# Mutating a nanobody against a cupin protein

The target is a cupin type-2 domain-containing protein from Dothideomycetes.

Target sequence: MSAATTDPSKQGVVRTILNRLPIPALPGWESRTVLLDYPPSTTAPPHTHPVSGVNYIIHGHVISQWENGEEEVYGPGEVFLDHAEKVHTVVRNPSETERLLVVVNYVIPVGVANVNFPE

Starting nanobody, numbered sequentially along the chain: QVQLVESGGGLVQAGGSLRLSCVVSGSYDPNDKMGWYRQAPGKQRELVAAILIGDDILYVDSVKGRFTISKDNAKKTVYLQMNSLKPEDTADYFCNLLIQDGGTKNVWGQGTQVTVSS

All structures and binding changes here are computed predictions, not measurements.

## Threonine in place of Asp56, tyrosine in place of Leu58, aspartate in place of Leu98

Do these mutations make the nanobody a weaker binder? Yes, it is predicted to be weaker. Asp56 originally hydrogen-bonds to target His61, Leu58 rests on target His61 and Val73, and Leu98 meets target Glu72. The variant cannot be placed reliably, but aspartate at 98 may repel that glutamate.

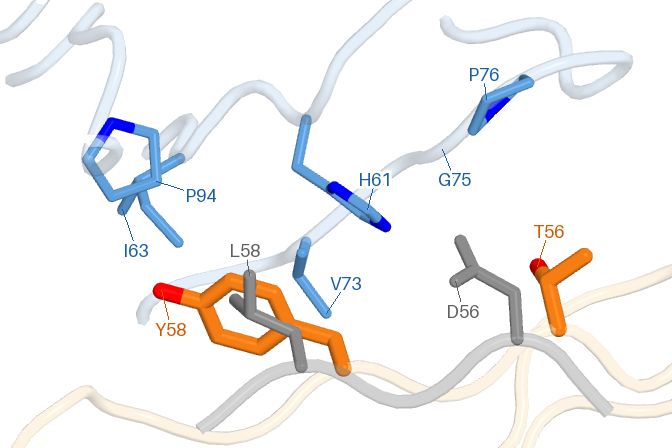
Tyrosine in place of Leu58 and threonine in place of Asp56 near target His61 and Val73, with old side chains gray, new ones orange and target residues blue. Throughout, dashed lines are the polar contacts of just the one model drawn; a bond that most other predictions lack is treated as absent in the text.

## Valine in place of Ile53, aspartate in place of Leu58, lysine in place of Asn106

Is this variant a gain, a loss or neutral for binding? A predicted loss. In the parent sequence, Ile53 lies against target Glu78 and Asn106 hydrogen-bonds to target Glu72. The new contacts are uncertain, though a charge at 58 probably suits the target's nonpolar Val73 poorly.

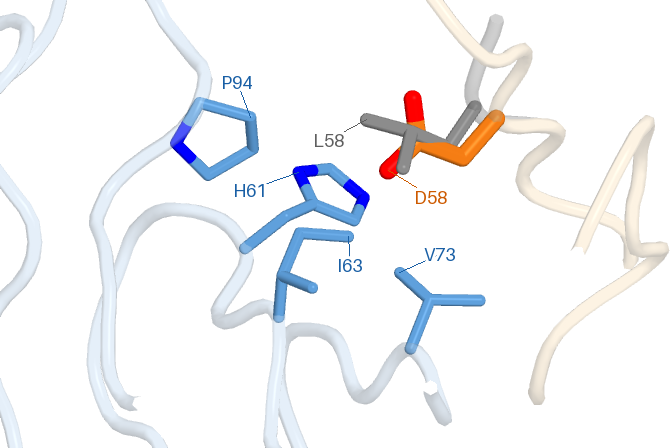
Aspartate in place of Leu58, near target His61, Ile63 and Val73.

## Proline in place of Ala50, leucine in place of Asp56, asparagine in place of Thr104

Do these mutations tighten or loosen the modelled complex? They loosen it, leaving no dependable arrangement. Ala50 and Thr104 only graze the target beforehand. Proline may distort the nanobody's backbone, and leucine cannot reproduce Asp56's hydrogen bond to target His61.

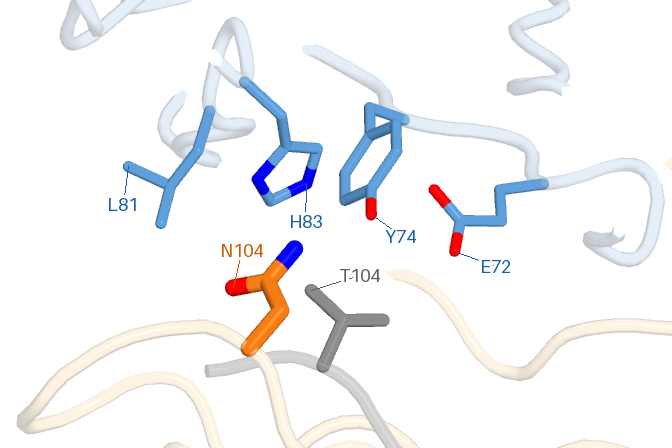
Asparagine in place of Thr104, near target Glu72 and Tyr74.

## Threonine in place of Ile53, phenylalanine in place of Leu98

How does predicted affinity change? It rises, and both mutations enter the parent sequence. Thr53 keeps the backbone hydrogen bond to target Glu78 and adds another through its hydroxyl. Phe98 reaches target Tyr74 as well as Glu72. Either gain could outweigh the loss of nanobody Asn106's bond to target Glu72.

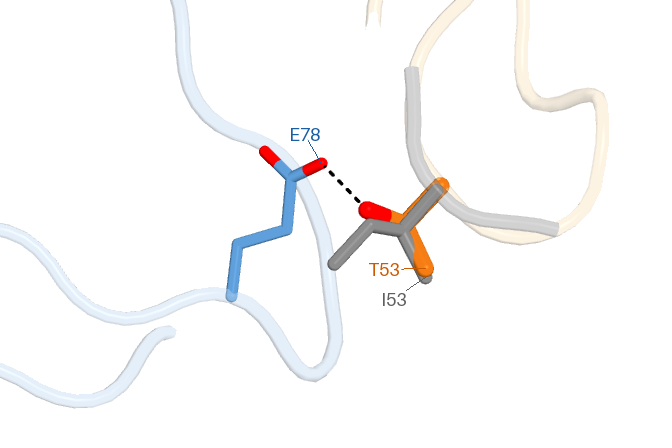
Threonine in place of Ile53, beside target Glu78.

## Asparagine in place of Gly54, tyrosine in place of Leu58, leucine in place of Gly103

Where does this variant stand against the parent sequence? Ahead in predicted binding, so all three mutations carry forward. Tyr58 covers target His61, Ile63, Val73 and Pro94, just as leucine does in the parent, and positions 54 and 103 make no lasting contact. The contacts leave the gain unexplained.

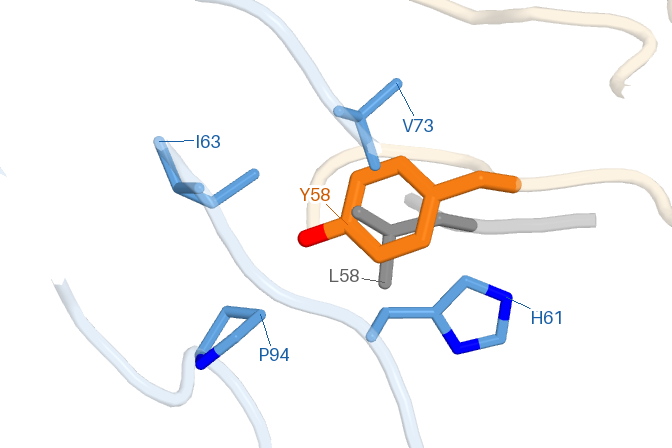
Tyrosine in place of Leu58, near target His61, Ile63, Val73 and Pro94.

## Leucine in place of Lys33, alanine in place of Leu52, glutamate in place of Asp56

Is this variant a weaker binder? Yes, far weaker in the prediction, with no trustworthy placement. Lys33 forms a salt bridge with target Glu78 and a hydrogen bond to the backbone of target Val73. Leucine can supply neither, and alanine probably sacrifices Leu52's packing on that valine.

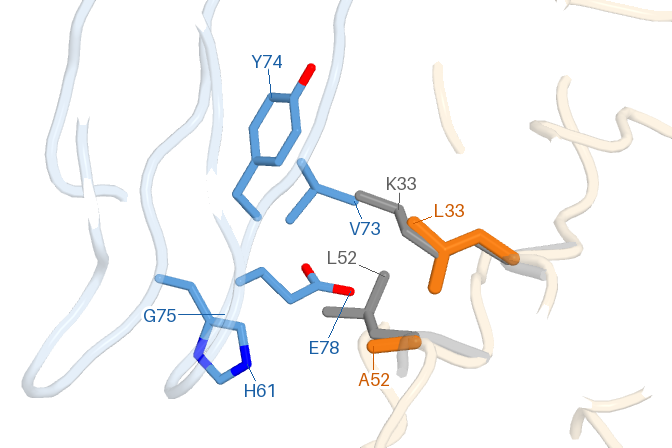
Leucine in place of Lys33 and alanine in place of Leu52, overlaid on the parent's pose near target Val73 and Glu78.

## Alanine in place of Thr53, proline in place of Asp56, arginine in place of Tyr58

Is this a gain, a loss or neutral? A large predicted loss. The variant's position is unresolved, but it lacks the side chains at 53 and 56 that hydrogen-bond to target Glu78 and His61. Arginine may also be unwelcome on the largely nonpolar patch beneath Tyr58.

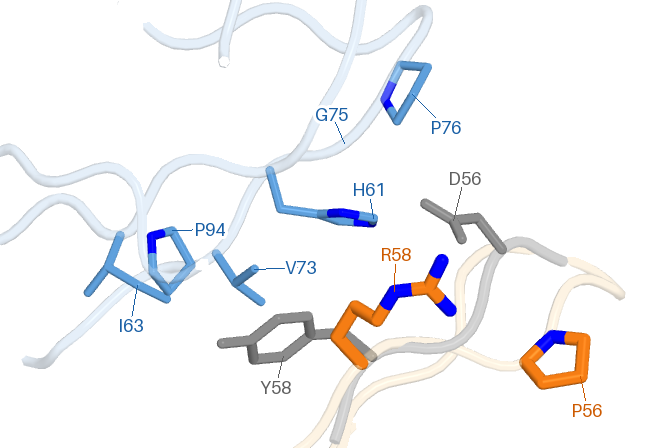
Arginine in place of Tyr58 and proline in place of Asp56, overlaid on the parent's pose near target His61 and Val73.

## Phenylalanine in place of Leu52, tryptophan in place of Tyr58, tyrosine in place of Phe98

Does the modelled complex tighten or loosen? It loosens greatly. Leu52 and Tyr58 both lean on target Val73, while Phe98 lies against target Glu72 and Tyr74. Enlarging all three may crowd the interface, although no reliable structure confirms this.

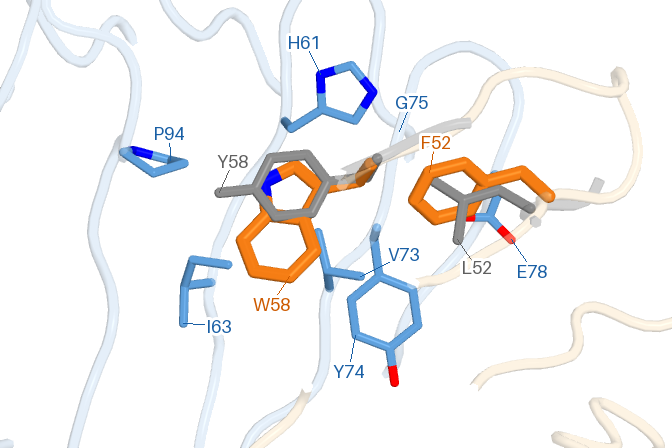
Tryptophan in place of Tyr58 and phenylalanine in place of Leu52, near target His61 and Val73.

## Alanine in place of Asp56, tryptophan in place of Phe98

What happens to predicted affinity? It falls. Ala56 gives up the hydrogen bond to target His61, and Trp98 keeps target Glu72 but loses Tyr74. Nanobody Gln100 also loses its bond to the backbone of target Val79, perhaps because the larger ring shifts CDR3.

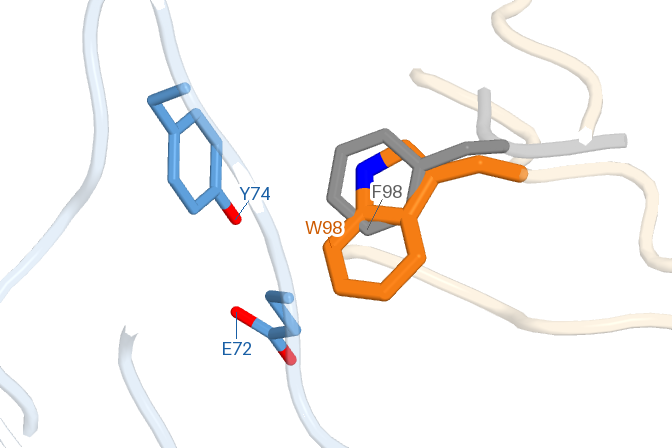
Tryptophan in place of Phe98, near target Glu72 and Tyr74.

## Arginine in place of Lys33, isoleucine in place of Leu52, aspartate in place of Thr53

How does this variant compare with the parent sequence? It is far behind in predicted binding, and its contacts cannot be assigned. Lys33 and Thr53 both grip target Glu78, with Leu52 on target Val73. Aspartate probably repels the glutamate, and arginine may not fit where lysine does.

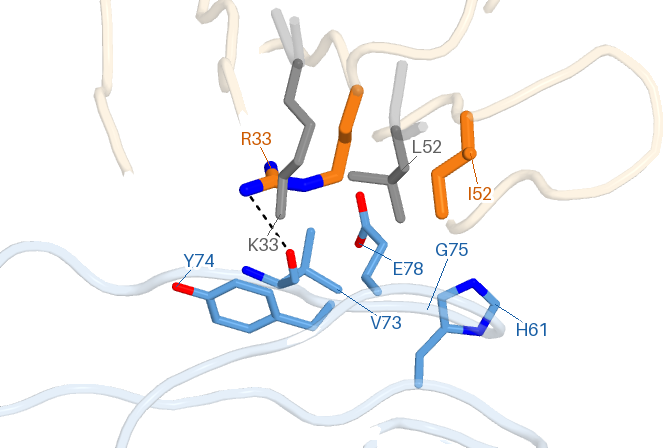
Arginine in place of Lys33 and isoleucine in place of Leu52, near target Val73 and Glu78.

## Glutamate in place of Asp56, histidine in place of Tyr58

Do these mutations weaken binding? Yes, according to the prediction. Glu56 preserves the hydrogen bond to target His61, but His58 retains only target Val73, losing His61, Ile63 and Pro94. The smaller, more polar ring is the likelier cause, and new packing between nanobody Tyr37 and target Glu70 does not compensate.

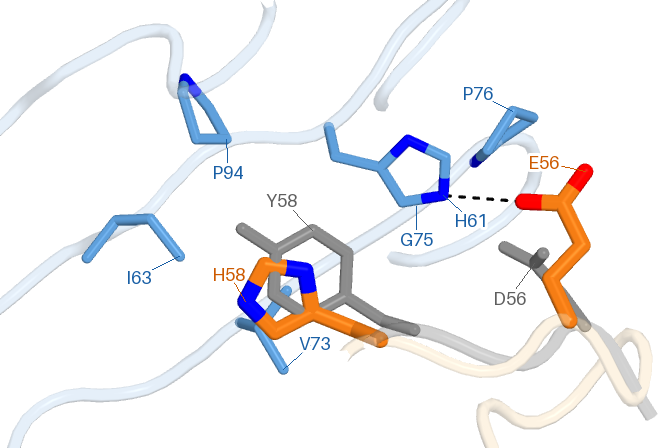
Histidine in place of Tyr58 and glutamate in place of Asp56, near target His61, Ile63, Val73 and Pro94.

## Tryptophan in place of Ala50, leucine in place of Tyr58, tryptophan in place of Gln100

Does this count as a gain, a loss or neutral? A large predicted loss, with no credible docking. Ala50 only brushes target Val73, so tryptophan may lack room there. Giving up Tyr58's ring or Gln100's bond to the backbone of target Val79 could also hurt.

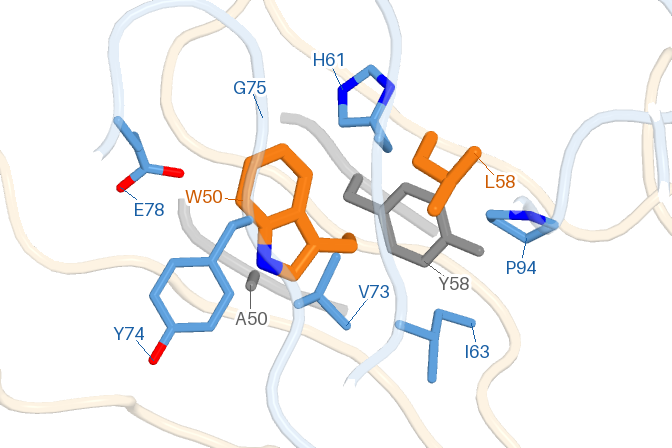
Leucine in place of Tyr58 and tryptophan in place of Ala50, near target Ile63 and Val73.

## Phenylalanine in place of Leu52, serine in place of Asp56, aspartate in place of Gln100

Is the computed complex tighter or looser? Much looser, and its geometry is uncertain. The original residues contact target Val73, His61 and Val79, respectively. Serine and aspartate may be too short to keep the latter two hydrogen bonds, and phenylalanine may fit poorly at 52.

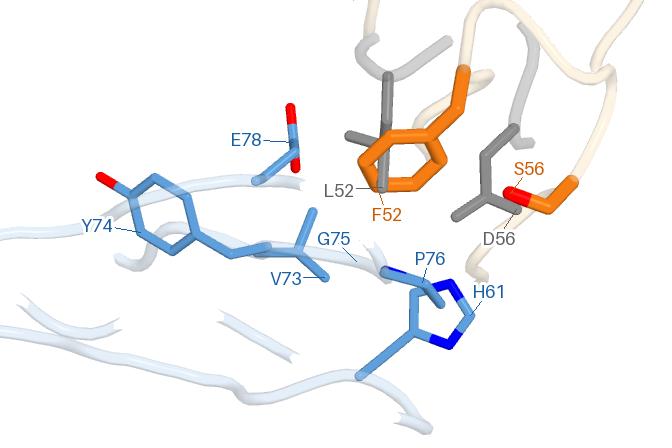
Phenylalanine in place of Leu52 and serine in place of Asp56, near target His61 and Val73.

## Valine in place of Leu52, proline in place of Thr53, phenylalanine in place of Tyr58

How does predicted affinity respond? It falls sharply. Phe58 keeps tyrosine's contacts, but Val52 scarcely reaches target Val73. Pro53, lacking both a hydroxyl and a backbone NH, loses the hydrogen bonds to target Glu78, and nanobody Lys33 stops packing there. That weakened hold probably matters most.

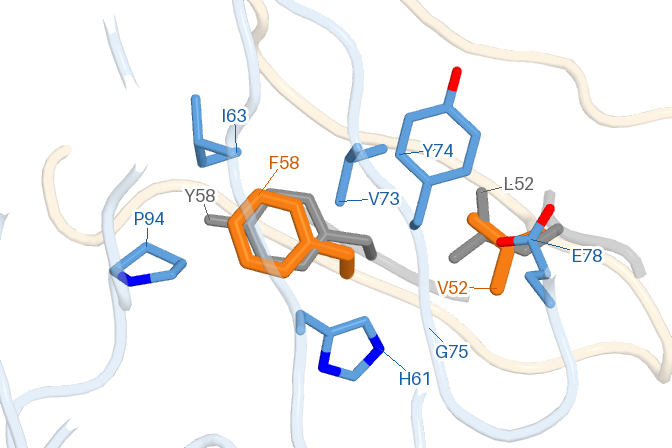
Phenylalanine in place of Tyr58 and valine in place of Leu52, near target Val73 and Glu78.

## Proline in place of Thr53, tyrosine in place of Asp56, valine in place of Tyr58

Where does this variant rank beside the parent sequence? Far behind in predicted binding. No clear binding mode emerges, but proline cannot donate Thr53's hydrogen bonds to target Glu78, and valine probably covers less of the patch around target Val73 than tyrosine does.

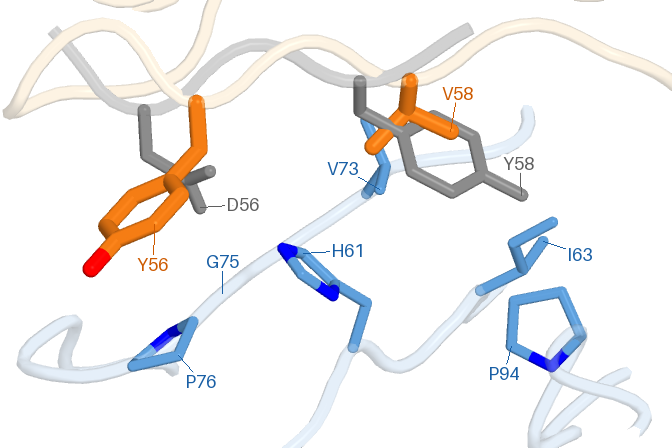
Valine in place of Tyr58 and tyrosine in place of Asp56, near target His61 and Val73.

## Asparagine in place of Asp32, glycine in place of Asp55, histidine in place of Asn106

Do these mutations make a weaker binder? No, a stronger one is predicted, and it becomes the parent sequence. Asn106 has no stable contact beforehand, whereas His106 lies against target Glu70 and Glu72 and hydrogen-bonds to the latter. Nanobody Thr104 gains a bond to target Tyr74, while Tyr58 slips off target His61.

Positions 32 and 55 make no steady contact before or after, yet removing two negative charges may help against this acidic surface, so histidine cannot take sole credit.

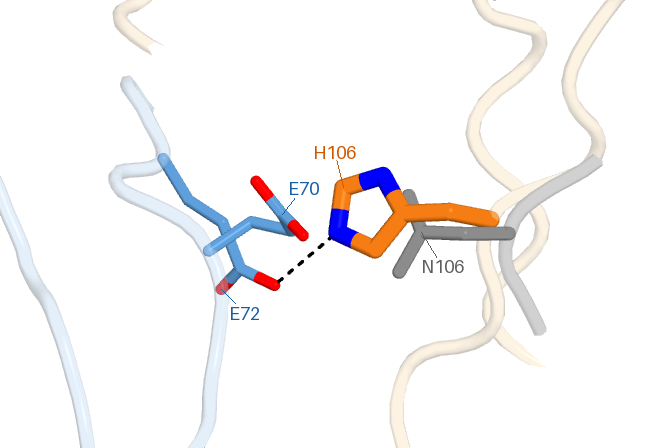
Histidine in place of Asn106, beside target Glu70 and Glu72.

## Arginine in place of Leu52, threonine in place of Asn54, leucine in place of Tyr58

Is the result a gain, a loss or neutral? A large predicted loss. Where Leu52 now only skims the target, Arg52 forms a salt bridge with target Glu78 and bonds to the backbone of target Pro76. However, position 54 loses its own bond to that proline, and Leu58 trades target Pro94 for His61.

Nanobody Thr53 loses its backbone bond and packing with target Glu78, suggesting that arginine displaces it. Thr104's bond to target Tyr74 also disappears.

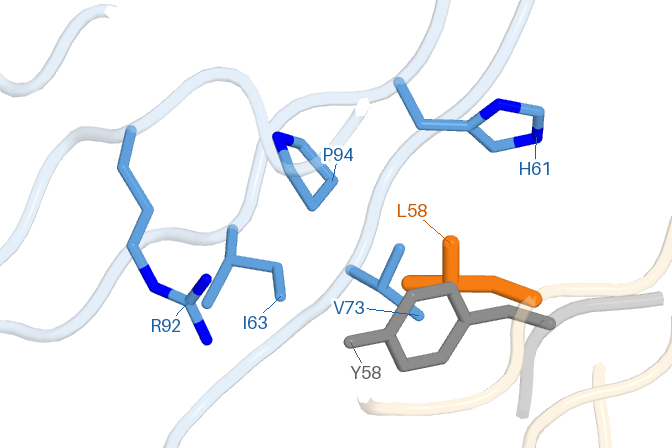
Leucine in place of Tyr58, near target His61, Ile63, Val73 and Pro94.

## Tyrosine in place of Ala50, glycine in place of Asp56, leucine in place of Phe98

Do these mutations tighten or loosen the modelled complex? Neither appreciably, so the parent sequence stays. Tyr50 settles on target Val73, nanobody Leu52 and Tyr58 gain packing, and Leu98 still meets target Glu72. This may offset the lost hydrogen bonds from Asp56 and Thr104 to target His61 and Tyr74.

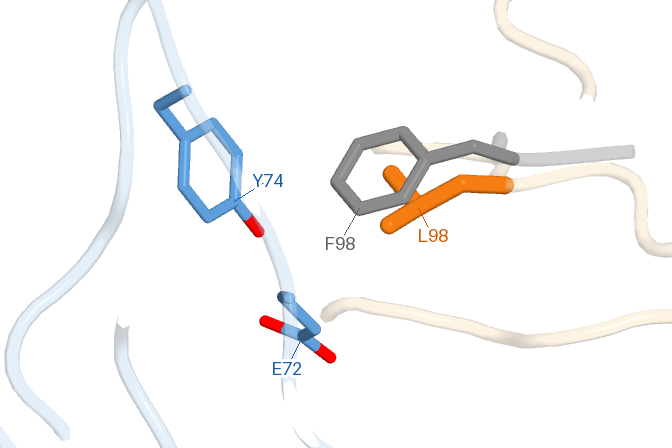
Leucine in place of Phe98, near target Glu72 and Tyr74.

## Tryptophan in place of Leu52, leucine in place of Asn54

What becomes of predicted affinity? It falls. Trp52 presses on target residues that leucine only skims and hydrogen-bonds to target Glu78. But nanobody Thr53 loses its whole hold on that glutamate, and Leu54 drops the bond to target Pro76. The added bulk apparently displaces more useful contacts.

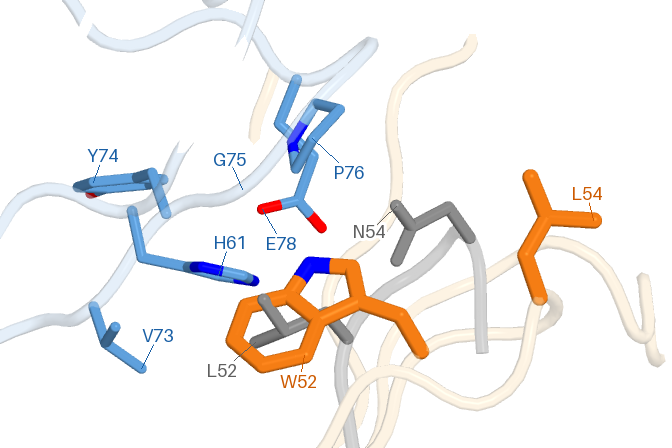
Tryptophan in place of Leu52 and leucine in place of Asn54, near target Val73, Pro76 and Glu78.

## What does this target want from a binder?

The best design carries Asn32, Thr53, Asn54, Gly55, Tyr58, Phe98, Leu103 and His106. It is predicted to bind far better than the start, with moderate confidence in its interface.

Final sequence: QVQLVESGGGLVQAGGSLRLSCVVSGSYDPNNKMGWYRQAPGKQRELVAAILTNGDIYYVDSVKGRFTISKDNAKKTVYLQMNSLKPEDTADYFCNLFIQDGLTKHVWGQGTQVTVSS

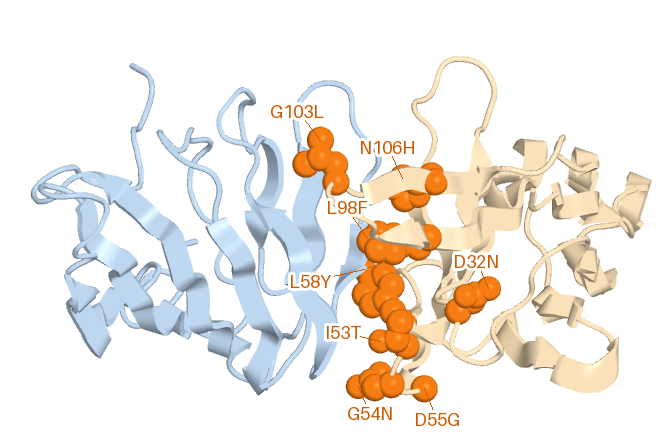
The final complex, with the target pale blue, the nanobody pale orange and its mutated side chains as orange spheres.

The predictions favor hydrogen-bond donors and well-placed positive charges facing the target's glutamates. Nanobody Lys33 and the small hydroxyl-bearing Thr53 hold target Glu78, while Arg45, Trp108 and His106 surround target Glu70. His106 and a nonpolar residue at 98 meet target Glu72. Polar side chains at nanobody Tyr37, Asn54 and Gln100 bond to the target's backbone.

They also favor a broad ring such as Tyr58 over target Ile63, Val73 and Pro94. Leu47 adds packing on target Val73, and Leu103 on target His83. Asp56's bond to target His61 appears expendable when packing improves elsewhere.

They disfavor added acidic residues, charged or small side chains at 58, and anything that dislodges Thr53. Every variant replacing Leu52 fares worse, even when it adds contacts. Because mutations always come in groups here, each single-position preference remains an inference.